User: How does an antibody grip a site made mostly of loops rich in serine, glycine and asparagine, with much exposed backbone and little greasy surface? The target is a DUF4377 domain-containing protein from Sphingobacterium.

Target: MKRLLLAALIGTAALVSFSSCKKEYITQEVNVLDGTSYVFPVKSTEWIKEGNNTYRKDVAISDLDQRYYEDGHVSAAIIFDTSNDRYEAIPSELYGYQFSYNYSIGVVRIYANDVSGSTPVAPDNMKVKIVLTDASIGN

Starting Fv: VH: DVHLQESGPGLVKPSQSLSLTCYVTGYSITSENLLTWIRQFPGNKLEWMGYISYKGTTSYNPSLKNRISITRDTSKNQFFLKLNSVTAEDTASYYCAAIIFLEDYSEDYWGQGTTLTVSS VL: QIVLTQSPAIMSASPGEKVTLTCSASSTIGTRPLYWYQQKPGSSPKLWIYSTSNLESGVPARFSGSGSGTSYSLTISSLEAEDGASYFCHQTYNSPRTFGGGTKLEIK

This is the structural model for those sequences.
């Protein structure tokens, strides 16, 4: 039975003194399922109004490539600068908004639909956490 | 000139389903809104039951334990409440309401209410 | 869920008096999704104050609203006989949306 060994080990390179020694690298290939986290500040003024009560923020993420789009997953959470005690996962109805998101290669679109019943406004200043999660194809 | 009017049977037997219609005039429910049901119990306590948005998204009070369904018919300019498996505790005045989203403000409209009694 | 508490359930006051009605929330809410409704007997509730402090069109200037966090109030600076009604606070901050139990204001 042949097993596949994949490893990419940064810092496992055996370094002998550079003044008089040869440099040896040991590289293994290991299948790694990556998770990459991004945190973006989003000011209230950055939202684009769509219709009377919907606001959109486009977040460019160049690492959101075909692999993450087809096989992985994008998750998102928000935290207001003024109530900085926990991230709230989206989609959810919170703070008088319905928050949702979608994504395409290179971009995540965050929507805030003001359902409070007051004069519609963009959300207060916040941070948006976006996590790109890789996955193995299960079928 | 926006007007909402509830219509329903007035009396429902325990374990049956309650069905109410809200007739909307002076406003098209295809516009940007929330179409809402609220009830008021004997003793005046108000309970938000849920809404259906202009996008078709629903939001329900979890106290109704999936007994509730809110739907709409945009061709008739009407929206509906269905509440399954009613008991005497569902006896209340039922209101339909609309929150209408405009460019710089929102408007709030309520129907006059209809009393529904759950009794044998 | 956010519980809104209004006490007392019944309050009496004379014309000309300053009246303050209170609404206490079980957790912090924003000021924008906090409302007051007025309801007279035989009528549906009517939006009276929106976003904590903004008067709905047609509401007399003697009414005002204030508050933040968990503590909100509706004030009538000089009570008039027509102000006798039940007043409910309401929040749309989190689902489920909730109403306070109401305060019935009786004019004497």
């Amino acid at each position: 039975m042949k097993r596949l060994l994949l490893a990419a080990l940064i810092g496992t390179a055996a370094l002998v003194s550079f003044s008089s020694c040869k440099k040896e690298y040991i590289t293994q290939e290991v299948n790694v399922l990556d998770g990459t986290s991004y945190v973006f500040p989003v000011k209230s003024t950055e939202w684009i109004k769509e219709g009377n009560n919907t606001y959109r923020k486009d977040v460019a993420i160049s690492d959101l490539d075909q692999r993450y789009y087809e096989d992985g997953h994008v998750s998102a959470a928000i935290i207001f600068d003024t109530s900085n005690d926990r991230y709230e996962a989206i989609p959810s109805e919170l703070y008088g908004y319905q928050f949702s998101y979608n994504y395409s290669i290179g971009v995540v679109r965050i929507y805030a639909n003001d359902v409070s019943g007051s004069t519609p406004v963009a959300p207060d200043n916040m941070k948006v956490k976006i996590v790109l999660t890789d996955a193995s194809i299960g079928n | 000139d926006v007007h909402l009017q509830e219509s329903g049977p007035g009396l429902v037997k325990p374990s049956q389903s309650l069905s109410l219609t809200c007739y909307v005039t002076g406003y098209s429910i295809t516009s940007e809104n929330l179409l809402t049901w609220i009830r008021q119990f004997p003793g005046n306590k108000l309970e938000w039951m849920g809404y259906i948005s202009y996008k078709g998204t629903t939001s329900y009070n979890p106290s109704l334990k999936n007994r509730i369904s809110i739907t709409r018919d945009t061709s008739k300019n009407q929206f509906f409440l269905k509440l399954n498996s009613v008991t005497a505790e569902d006896t209340a005045s039922y209101y339909c309401a609309a929150i209408i989203f405009l460019e710089d403000y929102s408007e709030d409209y309520w129907g006059q209410g209809t009393t529904l009694t759950v009794s044998s | 869920q956010i519980v809104l508490t209004q006490s007392p359930a019944i309050m009496s006051a004379s014309p000309g008096e300053k009246v303050t009605l209170t609404c206490s929330a079980s957790s912090t809410i924003g000021t924008r999704p906090l409302y007051w409704y007025q309801q007279k007997p035989g009528s549906s509730p009517k939006l009276w104050i929106y976003s904590t402090s903004n008067l709905e069109s047609g509401v007399p200037a003697r009414f005002s609203g204030s508050g933040s966090g968990t503590s909100y109030s509706l004030t009538i600076s000089s009570l008039e006989a027509e102000d006798g009604a039940s007043y409910f606070c309401h929040q749309t901050y989190n689902s489920p949306r909730t109403f306070g139990g109401g305060t019935k204001l009786e004019i004497k």

Expert: Polar groups give up water when buried, so their new partners must fit well. All structures and binding changes here come from computation, with nothing measured at the bench. Numbering runs sequentially along each chain. Antibody residues are marked heavy or light, and unmarked ones are the target's.

User: The first mutant has heavy K55R, Y105F and S106V. The lysine hydrogen-bonds to T54, the tyrosine grazes T119 and P120, and the serine touches G117 and bonds to the S118 backbone. Is predicted binding improved?

Expert: No, it is neither better nor worse, so the start remains the incumbent. Arginine keeps the T54 bond, phenylalanine skims T119, and valine rests against G117 and S118. Heavy CDR3 loses backbone bonds to K49 and T119, so gains and losses may cancel.

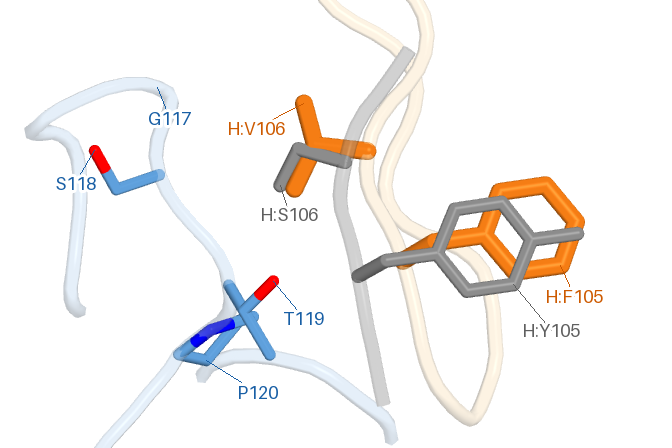
Heavy S106V and Y105F beside G117 through P120, with old side chains gray, new ones orange and the target blue. Here and below, any dashes link polar atoms that lie close in one sampled model; some don't hold up in repeat predictions, and the text doesn't count them.

User: Classify the predicted effect on binding of heavy E32Y, Y54F and Y105S with light T92P. Heavy E32 meets G51 and N52, heavy Y54 bonds to N53, heavy Y105 is peripheral, and light T92 bonds to the S116 backbone.

Expert: Decreased. No reliable pose emerges. Removing hydroxyls and forcing proline into a contact loop could both hurt, but the swaps can't be separated.

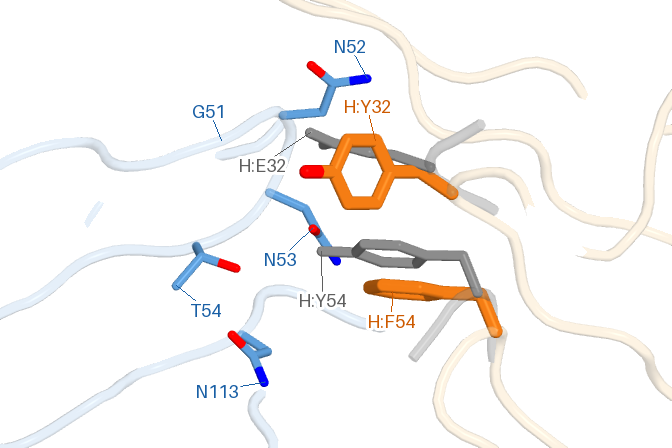
Heavy E32Y and Y54F near G51, N52, N53 and T54.

User: Take heavy S59A with light Y35F, Y50V and Y93L. Heavy S59 bonds to E93, light Y35 bonds to S116 and S118, light Y50 brushes T119, and light Y93 pairs backbones with Y95 and G96. Would this beat the incumbent?

Expert: Most likely, yes, and all four swaps carry forward. Phenylalanine lies against G117 and S118, leucine keeps the backbone pairing, and alanine and valine make only glancing contact. Perhaps the deleted hydroxyls scarcely repay the cost of shedding water.

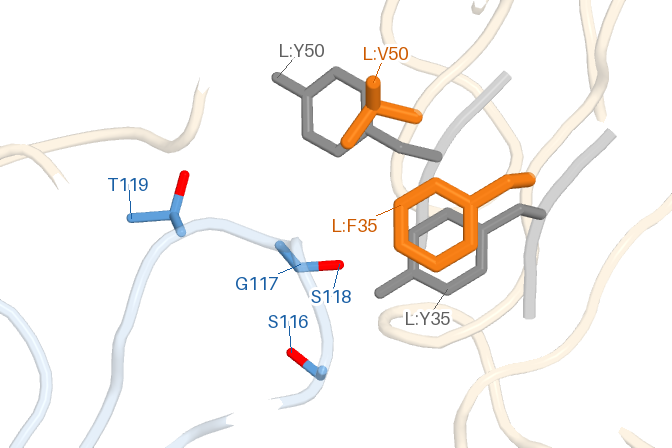
Light Y35F and Y50V beside S116 through T119.

User: Light S51 bonds to S118, and light T92 nestles against S116, bonding to its backbone. What do light S51M and T92H do to predicted affinity?

Expert: They reduce it sharply. Methionine touches S118 without bonding. Histidine keeps the S116 bond and adds a backbone link to G96, but light R32 loses its S118 bond. The larger side chains may crowd this loop.

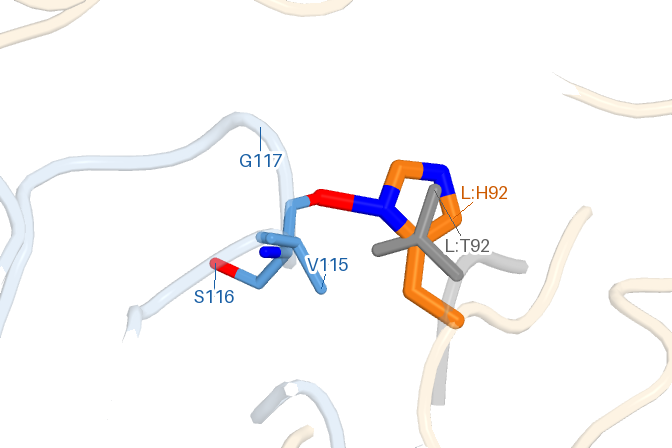
Light T92H beside V115, S116 and G117.

User: Heavy Y54 bonds to N53 and T54, heavy F101 contacts N52, N53 and V115, and light F35 covers G117 and S118. Claim: heavy Y54W and F101Y with light F35H bind about as well as the incumbent. True or false?

Expert: False; predicted binding is worse. The new tyrosine bonds to the D114 backbone and histidine to the S116 backbone, while tryptophan only leans on N53 and N113. Losing the heavy Y54 bonds may outweigh those gains.

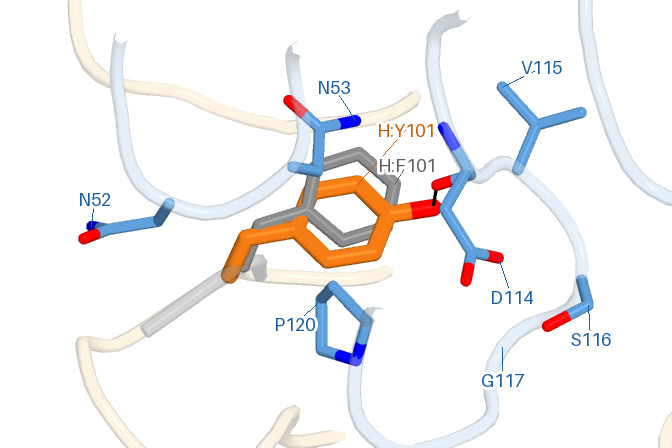
Heavy F101Y among N52, N53, D114, V115 and P120.

User: Heavy Y51 bonds to E93 and Q98, heavy S53 has no steady partner, heavy L102 skims N52 and P120, and the heavy E103 backbone bonds to K49. Will heavy Y51I, S53A, L102F and E103D engage the target more strongly?

Expert: No, far less strongly by prediction, with no dependable pose. Isoleucine cannot replace the tyrosine's hydrogen bonds, which makes heavy Y51I the natural suspect.

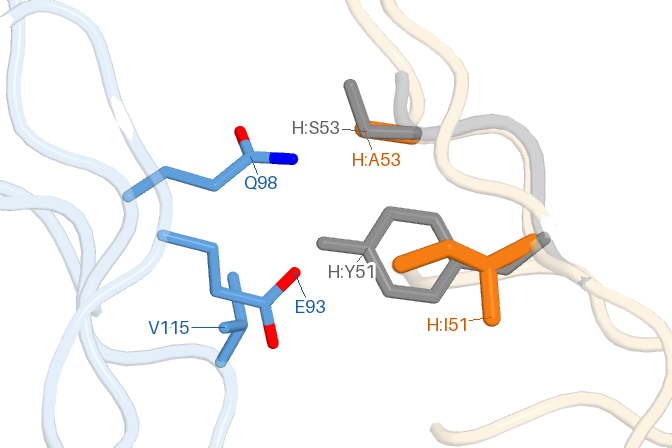
Heavy Y51I and S53A laid onto the incumbent's pose near E93, Q98 and V115.

User: Next are heavy Y54M and E103L with light S51E, whose current residues bond to N53 and T54, K49, and S118 respectively. Is this an improvement?

Expert: No, a predicted regression. Leucine keeps the K49 bond, which needs only backbone. Methionine finds no steady partner, and glutamate trades the S118 bond for one to the T119 backbone. Either lost hydroxyl could matter.

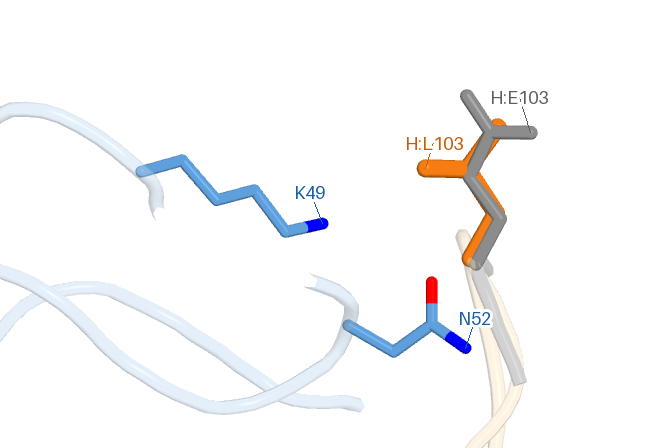
Heavy E103L near K49 and N52.

User: Heavy S53 has no stable contact, and light F35 sits against G117 and S118. How would you classify heavy S53F with light F35Y?

Expert: Predicted binding is decreased. The restored tyrosine regains its S116 and S118 bonds, and phenylalanine reaches N53, N113 and V115. However, heavy Y54 loses its N53 bond, possibly displaced by the neighboring ring. More contacts need not mean a better fit.

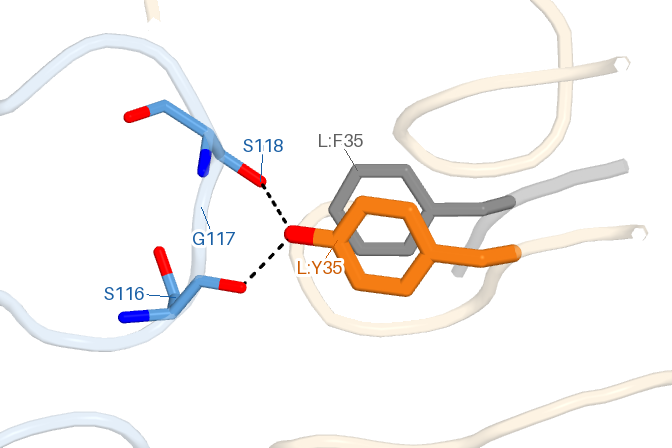
Light F35Y beside S116, G117 and S118.

User: Heavy L102 sits at the rim, while light R97 forms a salt bridge with E93 and bonds to the V115 backbone. If built, would heavy L102H with light R97I beat the incumbent?

Expert: Probably not; it is predicted to fall far short, with no trustworthy pose. Isoleucine supplies neither charge nor side-chain donors, plausibly stranding E93.

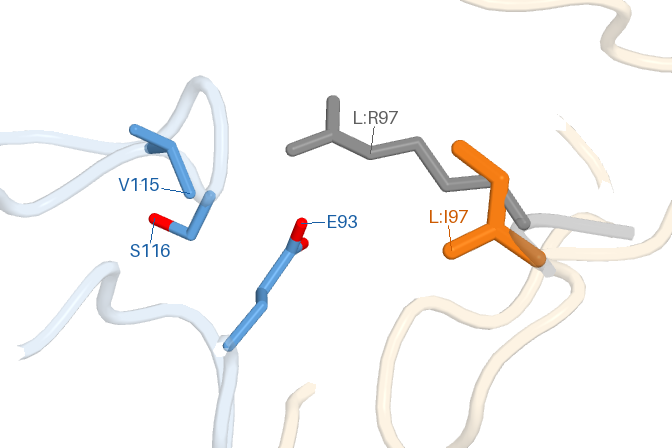
Light R97I laid onto the incumbent's pose near E93, V115 and S116.

User: Heavy S53 is still unengaged, light P33 grazes S118, and light L93 pairs with Y95 and G96. What do heavy S53L, light P33N and light L93Y do to affinity?

Expert: They raise it in the prediction, making this the incumbent. Leucine settles against N113 and V115, asparagine skims Y95, G96 and S116, and tyrosine holds Y95 while light T92 takes over the G96 bond. Leucine may fill spare room more comfortably than phenylalanine, though the credit is shared.

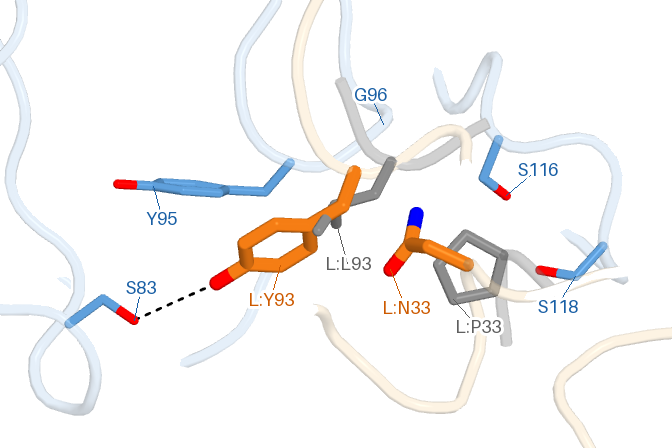
Light L93Y and P33N near Y95, G96, S116 and S118.

User: Consider heavy Y54H and S106T with light T92L and R97W. The current residues bond to N53 and T54, S118, G96 and S116, and E93 and V115 respectively. True or false: binding stays about equal?

Expert: False; it is modelled as far worse. Histidine scarcely reaches N53, and threonine bonds to G117 instead. Leucine and tryptophan still touch S116 and V115, but their predecessors' hydrogen bonds and salt bridge vanish. Bulk seems a poor substitute for those polar links.

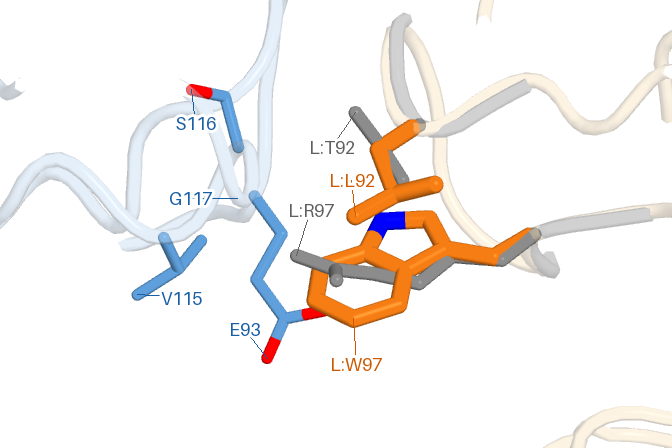
Light T92L and R97W near E93, V115 and S116.

User: Heavy Y51 bonds to E93 and Q98, heavy L102 brushes N52, light F35 covers S116 through S118, and light Y93 holds Y95. Will heavy Y51M and L102F with light F35K and Y93T grip more strongly?

Expert: No, predicted binding is much weaker. Threonine preserves the backbone pairing, phenylalanine stays peripheral, and lysine bonds to the S116 backbone. Methionine hardly meets E93. Losing the heavy Y51 bonds and burying lysine's charge are both plausible costs.

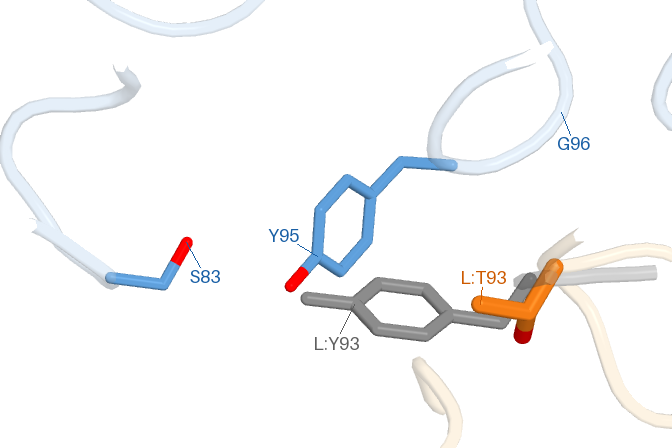
Light Y93T beside S83, Y95 and G96.

User: Heavy L34 and L53 both touch V115, while light R32 forms a salt bridge with D114 and bonds to S116 and T119. Do heavy L34W and L53I with light R32H improve binding?

Expert: No, they give a large predicted regression and no credible pose. Histidine is shorter than arginine and mostly neutral, so it probably cannot maintain that network. Tryptophan may also crowd V115.

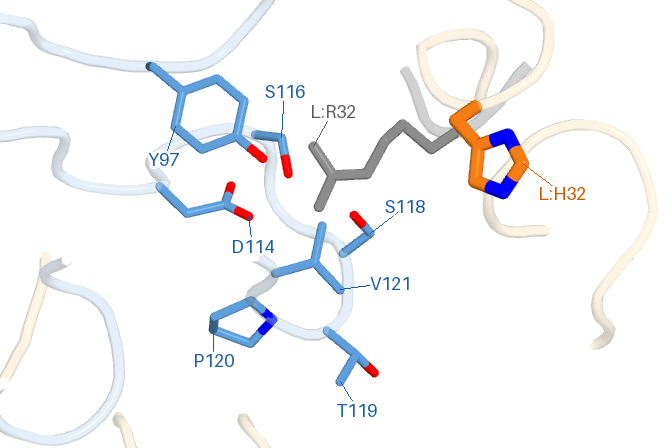
Light R32H laid onto the incumbent's pose near D114, S116, S118 and T119.

User: Heavy F101 touches N53 and bonds through its backbone to N52, while heavy S106 bonds to the S118 backbone. Classify heavy F101Y with S106I.

Expert: Predicted binding is increased, and both swaps are kept. Tyrosine retains those contacts, reaches P120 and bonds to the D114 backbone. Isoleucine lies against G117 and S118. Either could drive the gain, and the earlier setback with heavy F101Y may reflect its companion swaps.

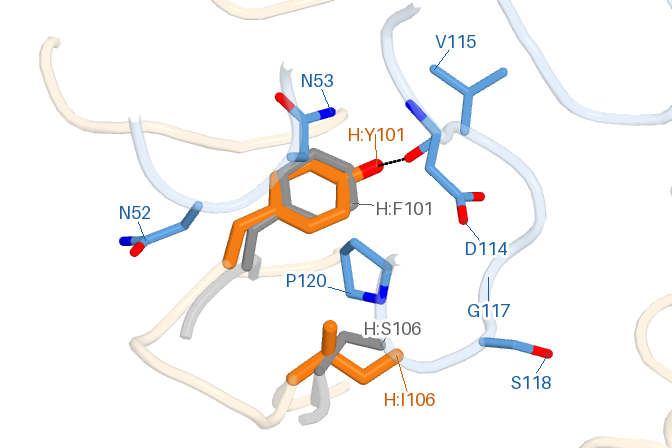
Heavy F101Y and S106I near N52, N53, D114, G117, S118 and P120.

User: Which design is best overall?

Expert: This last mutant, predicted to bind far better than the start, with a confident pose. It carries heavy S53L, S59A, F101Y and S106I, plus light P33N, Y35F and Y50V.

Final Fv: VH: DVHLQESGPGLVKPSQSLSLTCYVTGYSITSENLLTWIRQFPGNKLEWMGYILYKGTTAYNPSLKNRISITRDTSKNQFFLKLNSVTAEDTASYYCAAIIYLEDYIEDYWGQGTTLTVSS VL: QIVLTQSPAIMSASPGEKVTLTCSASSTIGTRNLFWYQQKPGSSPKLWIVSTSNLESGVPARFSGSGSGTSYSLTISSLEAEDGASYFCHQTYNSPRTFGGGTKLEIK

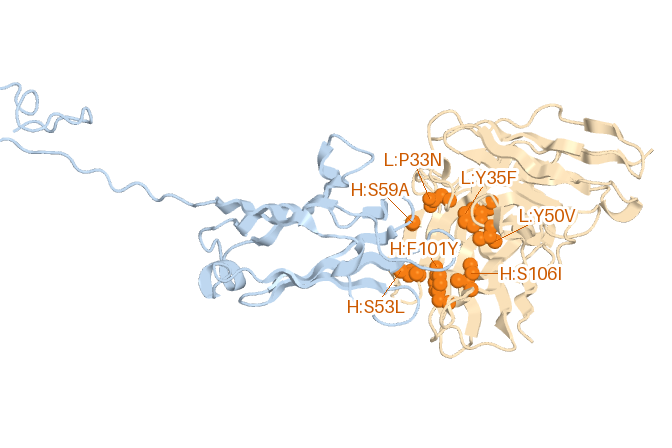
The final complex, with the target pale blue, the antibody pale orange and changed side chains as orange spheres.

User: What does this target want from a binder?

Expert: The predictions favor arginines at light 32 and 97 to pair with D114 and E93, and tyrosines at heavy 51 and 54 to bond with E93, Q98, N53 and T54. Small hydroxyl residues suit light 51 and 92, beside S118 and S116.

Around these anchors, they favor leucines at heavy 34 and 53 against V115, phenylalanine at light 35 and isoleucine at heavy 106 against G117, and tyrosine at heavy 101 reaching the D114 backbone. Light 93 bonds through its backbone and appears more tolerant.

They disfavor stripping the anchors of their polar groups or crowding the loop from V115 to S118. Since every swap comes with others, these preferences remain inferences.